# A nanobody against a phage-associated protein of the BcepMu gp16 family

The target, a BcepMu gp16 family protein from Pasteurellaceae, or possibly one domain of it: MYSTVKHIVPQGEKRNMTNTVKTANQIKLEFHQQGKTISSWAKENGYSRTDVSRVINGLAKGQRGKTLEIAVKLGMVIL

The starting nanobody (VHH): QVQLQESGGGLVEAGGSLRLSCLGSGLMSRVYAMGWFRQAPGKEREFVASILIRDGYTNYADSVKGRFTISRDNAKNTVYLQMSSLKPEDTAVYYCAGLLGPYDYVWGQGTQVTVSS

Predicted complex (target, then binder):
Amino acid sequence: MYSTVKHIVPQGEKRNMTNTVKTANQIKLEFHQQGKTISSWAKENGYSRTDVSRVINGLAKGQRGKTLEIAVKLGMVIL
Amino acid sequence: QVQLQESGGGLVEAGGSLRLSCLGSGLMSRVYAMGWFRQAPGKEREFVASILIRDGYTNYADSVKGRFTISRDNAKNTVYLQMSSLKPEDTAVYYCAGLLGPYDYVWGQGTQVTVSS
């Protein structure tokens, strides 16, 4: 259920983050609404299903290379 | 060590265009994505655009979609931000950023863009 990236908005401060990171649940909802599966998204973007699943479900830690790319493309990392 | 240097900022009239460059040096093999943030006086630094180094995937903030284009020249370790249809609210210091890990960024020193109305 946890995402690999969190966005926290402190009480009483206005965080001016134009792009917020997405949670695993938001990603899964978007896939469902778009009629996509982890497998179809991975194939479209040239990744293994296993790598994408691990990133979405927070099982990829300290990642570099493709798993960091996946996180960026899914909106789970800002940049 | 990765170092980033922005250039190309300046004063431009509303509706005009400007092209920013970000030159990277050092251990650029550690950089997975490069992009731009901006900070107007009294505001938080905000995301503008990014590009993945390996495959060129781009992302844009909603406020700049259709007006700004990010591109790269990997042979020169350079990323560009082509800004068009500029508005006074685009006035800010623009910072180049490089992504080395999930929360590991390197920043340039910034270049001022001022859009006059």

All structures and binding outcomes here were computed, with no experimental measurements behind them. Numbering runs sequentially along each chain and follows no antibody scheme.

The site centred on a target helix bearing Leu68, Glu69, Val72 and Lys73, flanked by a loop and by the hydrophobic tail of Val77, Ile78 and Leu79. The binder's CDR1 lay where loop met helix, CDR2 covered the helix and reached the tail, and CDR3 touched both helix and tail. Framework residues Phe37 and Phe47 also rested against the tail.

Each mutant was compared with the parent sequence, meaning the best design up to that point. Below, residues belong to the binder unless assigned to the target.

## CDR2 and CDR3 along the helix and tail

With D55E, L100F and Y105R, predicted binding became far worse. In the parent, Asp55 formed a salt bridge with target Lys73, Leu100 grazed target Leu68, and Tyr105 hydrogen-bonded to the backbone of target Ile78. The mutant could not be placed reliably. Arginine may have suited the hydrophobic tail poorly, but its effect was not isolated.

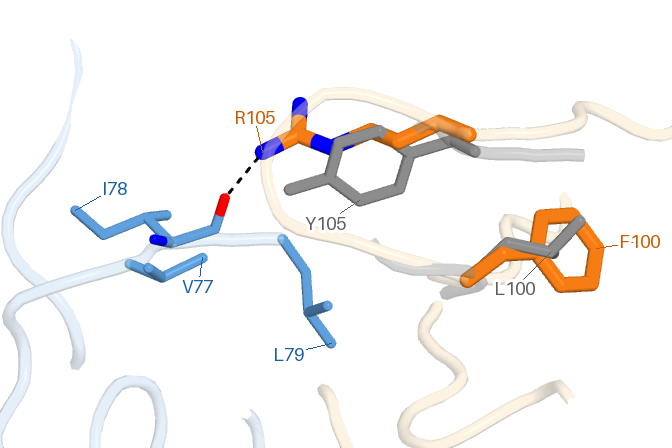
Y105R and L100F near target Val77, Ile78 and Leu79, with old side chains gray, new ones orange and target residues blue. Dashes in these pictures mark polar contacts in a single prediction; the discussion ignores those that don't recur across predictions.

Y57W and Y103N modified the binder next, and its predicted affinity rose sharply. Trp57 lay against target Lys73 as tyrosine had, perhaps covering more of the lysine's hydrocarbon stem, while position 103 had no lasting contact before or after. Elsewhere, Pro102 gained target Gly62, Tyr32 lost its hydrogen bond to target Gly65, and Tyr105 stopped packing against target Leu79. These contacts did not clearly explain so large a gain. Both substitutions were carried forward.

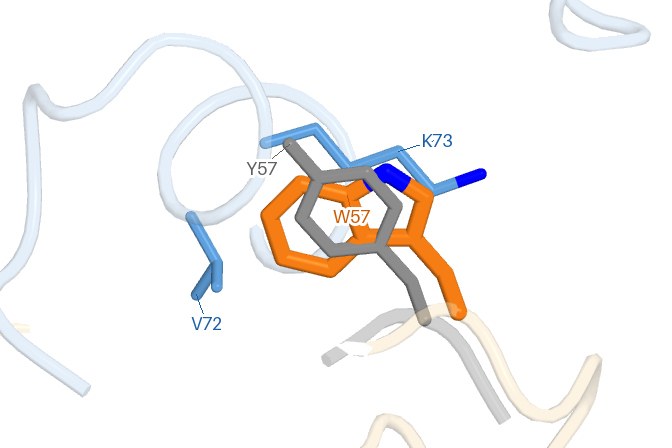
Y57W beside target Val72 and Lys73.

In models of the complex, the D55N, W57Y and G101L mutant bound far less favorably than the parent sequence. No dependable arrangement emerged. Both partners of target Lys73 had changed, one losing its charge and the other its indole, and leucine added bulk where Gly101 had skimmed target Gln63 and Leu68.

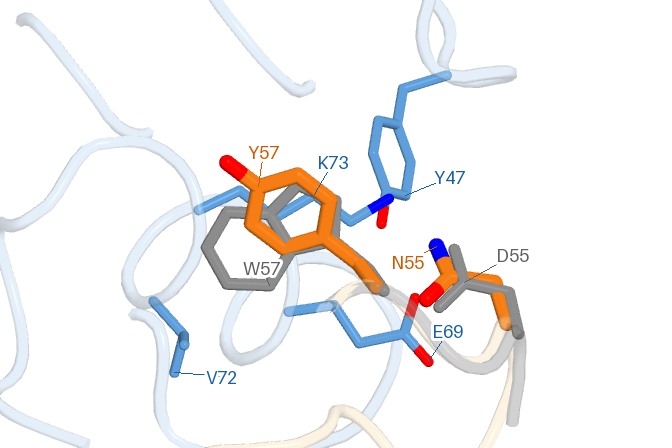
D55N and W57Y, overlaid on the parent pose, near target Glu69, Val72 and Lys73.

For G35Y, W57R and L99F, computed binding was much worse, and the binder's position became uncertain. Arginine may have been repelled by target Lys73, against which Trp57 had rested. The new rings may also have crowded target Leu79, previously brushed by Gly35 and held by Leu99.

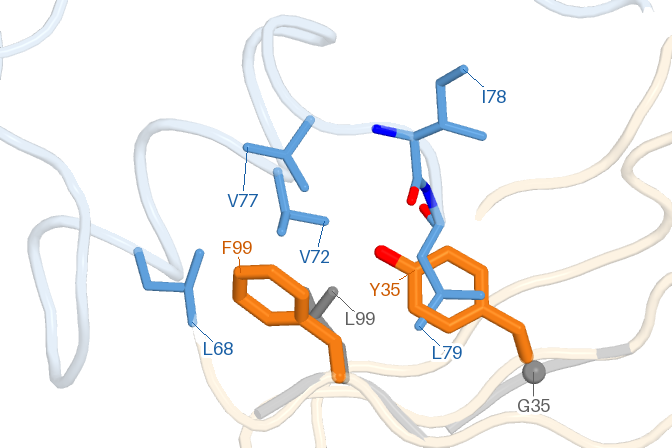
L99F and G35Y, overlaid on the parent pose, near target Leu68, Val77 and Leu79.

## CDR1 at the start of the helix

When Y32H and M34R were introduced, predicted affinity held about steady. His32 kept tyrosine's packing against target Arg64 and Leu68, and exchanged packing against target Gly65 for a hydrogen bond to its backbone. Arg34, like methionine, scarcely reached target Leu79. A smaller polar ring seemed adequate at position 32, but the parent sequence was retained.

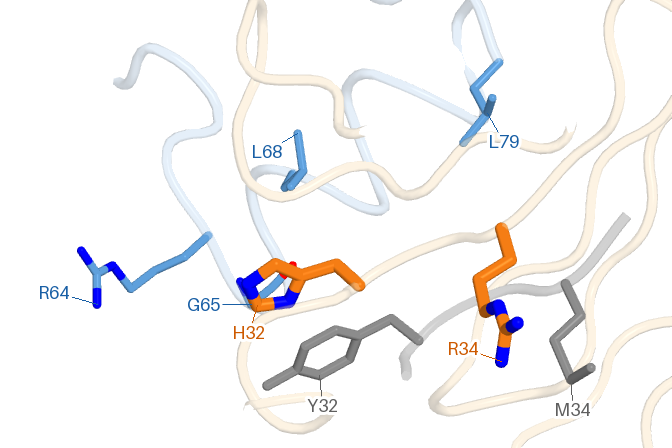
Y32H and M34R with target Arg64, Gly65, Leu68 and Leu79.

## Around the target's terminal leucine

The S50N and L99E mutant was modelled as binding far less favorably than the parent sequence. Ser50 had hydrogen-bonded to the backbone of target Leu79, and Leu99 had nestled among target Leu68, Val77 and Leu79. Burying a carboxylate there would probably be costly, although no trustworthy structure was available to show it.

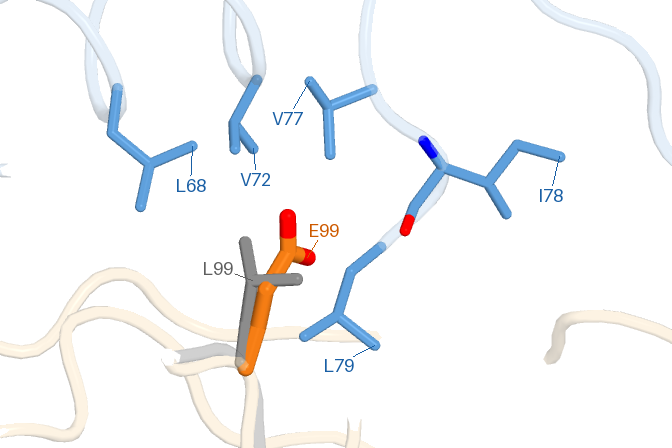
L99E, overlaid on the parent pose, among target Leu68, Val72, Val77 and Leu79.

With S50R, R54H and L99F, predicted binding deteriorated greatly, leaving no well-defined complex. Histidine, mostly neutral, was unlikely to replace the salt bridge from Arg54 to target Glu69. The other substitutions enlarged side chains that already touched target Leu79.

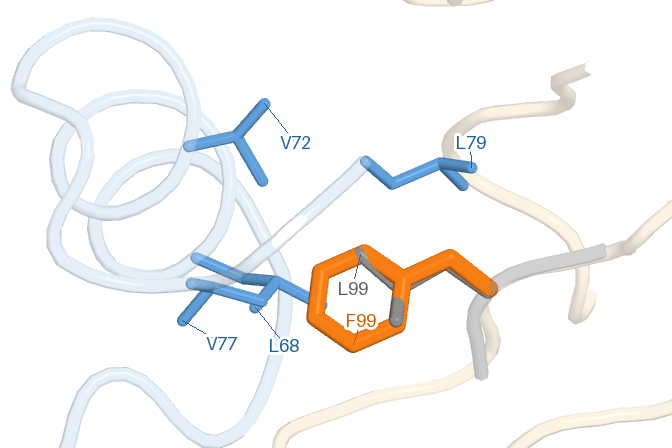
L99F, overlaid on the parent pose, near target Leu68, Val77 and Leu79.

After G35A, S50W and L100Y, computed affinity fell steeply. Trp50 met target Val72 in place of serine's hold on target Leu79, and positions 35 and 100 lost their faint contacts. The binder shifted, separating Phe37 from target Ile78 and Leu52 from target Val72. The indole may have been too large for the space serine had occupied.

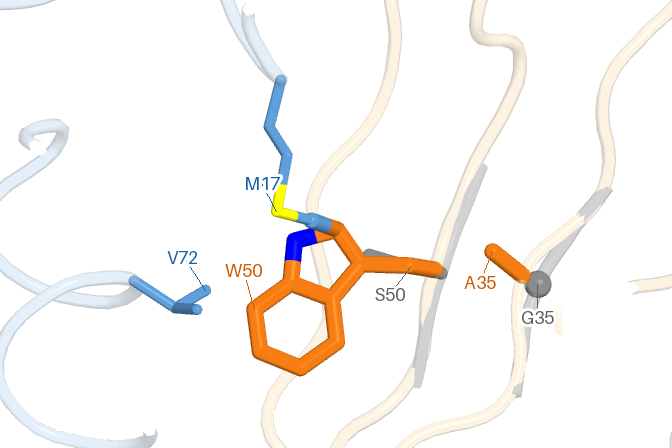
S50W and G35A near target Met17 and Val72, with the parent overlaid on the new pose.

In the modelled complex, the G35N and L52F mutant bound much less favorably than the parent sequence. Phe52 retained leucine's contacts with target Glu69, Val72 and Lys73, and position 35 still only brushed target Leu79. However, the binder moved, breaking hydrogen bonds from Ser50 to target Leu79 and from Phe47 to target Asn19. Added bulk apparently disturbed the wider fit while preserving local contacts.

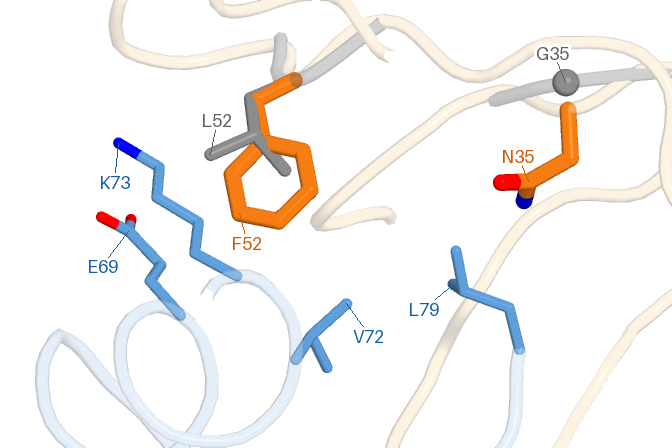
L52F and G35N near target Glu69, Val72, Lys73 and Leu79, with the parent overlaid on the new pose.

## The charged borders of the site

For Y32E, W57D and Y105I, predicted binding was far worse. Acidic residues might have complemented target Arg64 and Lys73, against which Tyr32 and Trp57 had lain, yet no reliable pose resulted. Removing these aromatic side chains together, including Tyr105 with its hydrogen bond to target Ile78, plausibly outweighed any attraction.

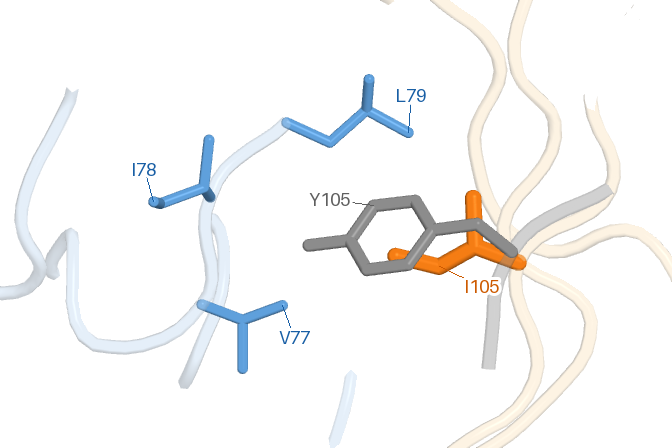
Y105I, overlaid on the parent pose, beside target Val77, Ile78 and Leu79.

Y32R and D55Y altered the binder, and its expected affinity dropped sharply. Its placement was unresolved, but the parent's contacts suggested two causes. Arg32 brought positive charge to a position beside target Arg64, and Tyr55 could not reproduce aspartate's salt bridge with target Lys73.

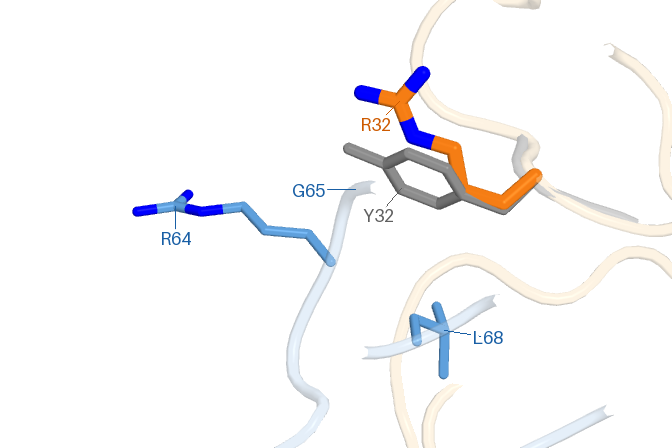
Y32R, overlaid on the parent pose, near target Arg64, Gly65 and Leu68.

## The target loop and the adjoining helix

In the calculations, the G101A and P102V mutant bound more favorably than the parent sequence. Gly101 had made only glancing contacts, whereas Ala101 packed against target Gly62 and Arg64 in a shifted pose. Pro102 had touched target Gly62, Gln63 and Leu68. Val102 instead lay against target Leu59, Ala60, Lys61, Gln63 and Val77, and formed main-chain hydrogen bonds with target Gly62 and Gln63.

Proline lacks an amide hydrogen and restricts the backbone, so its replacement probably helped CDR3 pair with the target loop, though alanine may have contributed too. Both substitutions entered the parent sequence.

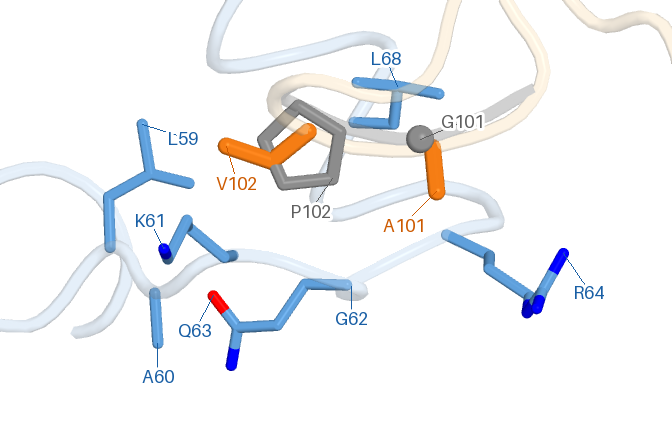
P102V and G101A beside target Leu59 through Arg64, with the previous parent overlaid on the new pose.

With A33Y, L52Q and N59Q, computed binding became far worse. Ala33 had hardly met the target, but Tyr33 reached target Glu69, Val72 and Leu79. Gln52 hydrogen-bonded to target Tyr47 while giving up leucine's packing against target Val72 and Lys73, and position 59 stayed marginal. As the binder shifted, Phe47 lost target Ile78 and Ser50 lost target Leu79, suggesting that the new contacts came at the expense of better ones.

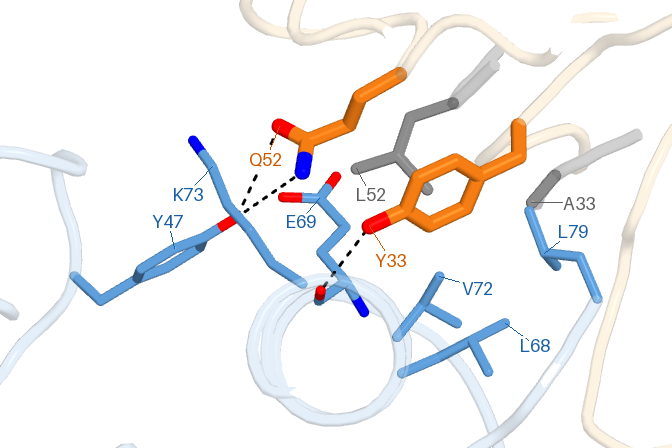
L52Q and A33Y with target Tyr47, Glu69, Val72 and Leu79.

When A101S and V102P were introduced, predicted affinity fell. Ser101 lost alanine's packing against target Gly62 and Arg64. Pro102 still touched the target loop, but without the main-chain hydrogen bonds or the reach to target Leu59, Ala60 and Lys61. This supported a role for backbone pairing, although both positions had again changed together.

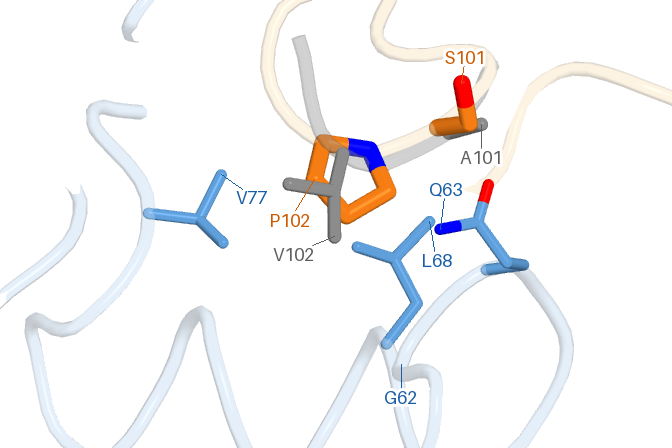
V102P and A101S near target Gly62, Gln63, Leu68 and Val77, with the parent overlaid on the new pose.

## The hydrophobic centre and its rim

The R30Y, S50I and L99Y mutant bound far less favorably than the parent sequence in the model. Tyr30 removed a positive charge near target Arg64 but found no stable partner. Ile50 touched target Leu79 without serine's hydrogen bond, and Tyr99 kept target Leu79 while losing target Leu68 and Val77. The binder shifted and CDR3 lost some loop contacts, possibly through crowding at the centre.

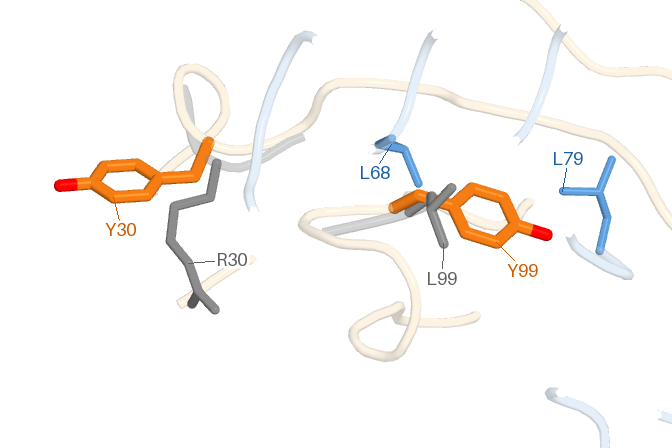
L99Y and R30Y with target Leu68 and Leu79, with the parent overlaid on the new pose.

For Y32D and L100R, predicted binding stayed about where it was. Asp32 replaced tyrosine's packing against target Arg64 and Gly65 with a salt bridge and a hydrogen bond, respectively, while Arg100 remained as peripheral as leucine. The pose changed, adding framework contacts but parting Phe47 from target Ile78 and Leu99 from target Val77. Gains and losses seemed to cancel, and the parent sequence stood.

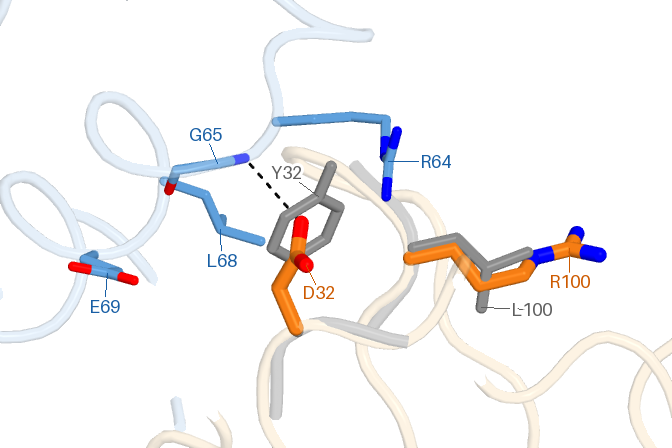
Y32D and L100R near target Arg64, Gly65, Leu68 and Glu69.

Once S50F and W57D were made, computed affinity fell greatly, and no credible complex was obtained. Phenylalanine put a bulky ring where serine had bonded to target Leu79, and aspartate removed the broad surface that had covered target Lys73. Either could have been responsible.

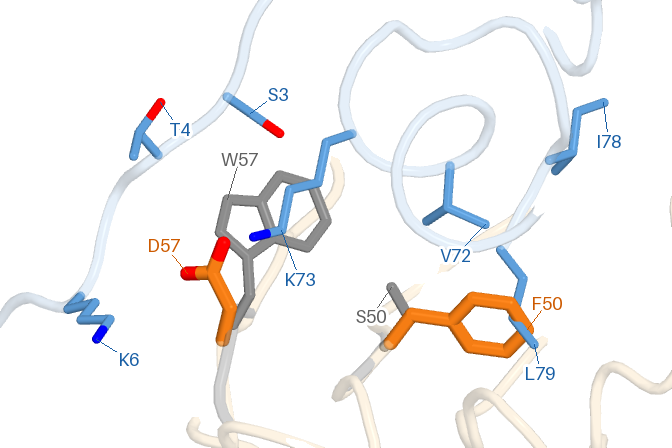
W57D and S50F, overlaid on the parent pose, near target Val72, Lys73, Ile78 and Leu79.

In the predicted complex, the A101V and Y105F mutant bound much less favorably than the parent sequence. Lacking tyrosine's hydroxyl, Phe105 lost the hydrogen bond to target Ile78 and rested against target Leu79. Val101 made only fleeting contacts where alanine had packed, and in the altered pose Val102 lost target Leu59 and Ala60. Two modest changes thus appeared to loosen CDR3 at both loop and tail.

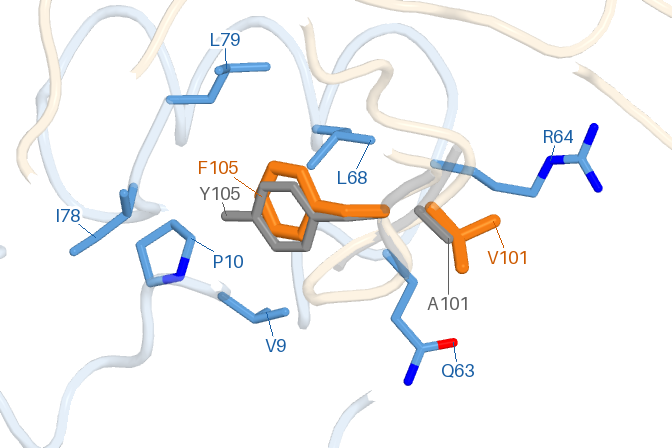
Y105F and A101V near target Gln63, Arg64, Ile78 and Leu79, with the parent overlaid on the new pose.

With S50G, L52I and L100R, predicted binding improved. Gly50 gave up serine's hydrogen bond and only skimmed target Leu79, Ile52 kept leucine's contacts with target Glu69, Val72 and Lys73, and Arg100 stayed peripheral. The binder shifted, bringing Ala33 against target Leu79, but also Arg54 near the like-charged target Lys73 and Asp55 near target Glu69. Extra room may have let the tail settle better, though the contacts did not establish the cause. All three substitutions were kept.

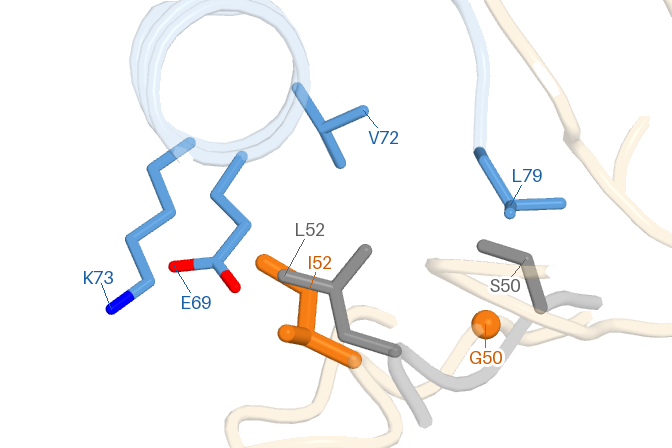
L52I and S50G beside target Glu69, Val72, Lys73 and Leu79.

## The interface as a whole

The best design carried S50G, L52I, Y57W, L100R, G101A, P102V and Y103N. It had a confidently modelled interface and was predicted to bind far better than the starting nanobody.

Its sequence: QVQLQESGGGLVEAGGSLRLSCLGSGLMSRVYAMGWFRQAPGKEREFVAGIIIRDGWTNYADSVKGRFTISRDNAKNTVYLQMSSLKPEDTAVYYCAGLRAVNDYVWGQGTQVTVSS

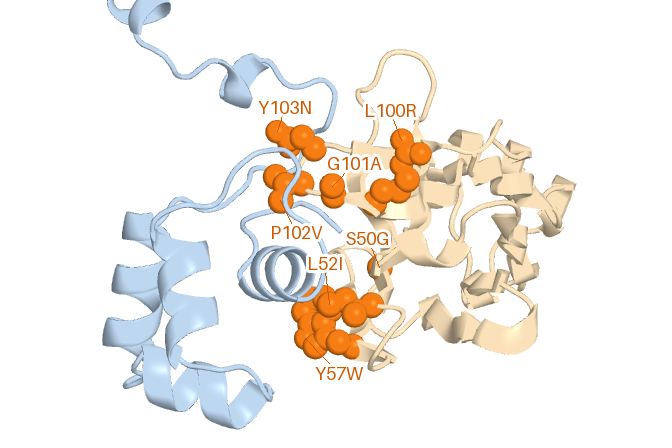
The whole final complex, with the target pale blue, the binder pale orange and side chains that differ from the start as orange spheres.

Because substitutions always came in groups, the preferences of single positions remained inferences. Around the target's hydrophobic tail, the predictions favored close packing without crowding: Phe37 and Phe47 against target Ile78 and Leu79, leucine at 99, and small residues at 33, 35 and 50. Tyrosine at 105 supplied a hydrogen bond to the tail's backbone.

Along the target helix, they favored a branched aliphatic residue at 52 and an aromatic one at 57, tryptophan in the best design, with Arg54 and Asp55 pairing with target Glu69 and Lys73. At the target loop, they favored alanine at 101 followed by valine at 102, whose backbone could pair with the target's. Position 32 was more permissive, accommodating histidine or aspartate, and position 100 accepted arginine.

The predictions weighed against larger side chains at 33, 35 or 50, aromatic or acidic residues at 99, charge at 57, proline at 102, and replacement of Asp55 or Tyr105. Overall, they favored a binder that left room for the target's terminal leucine while holding the helix and pairing with the loop before it.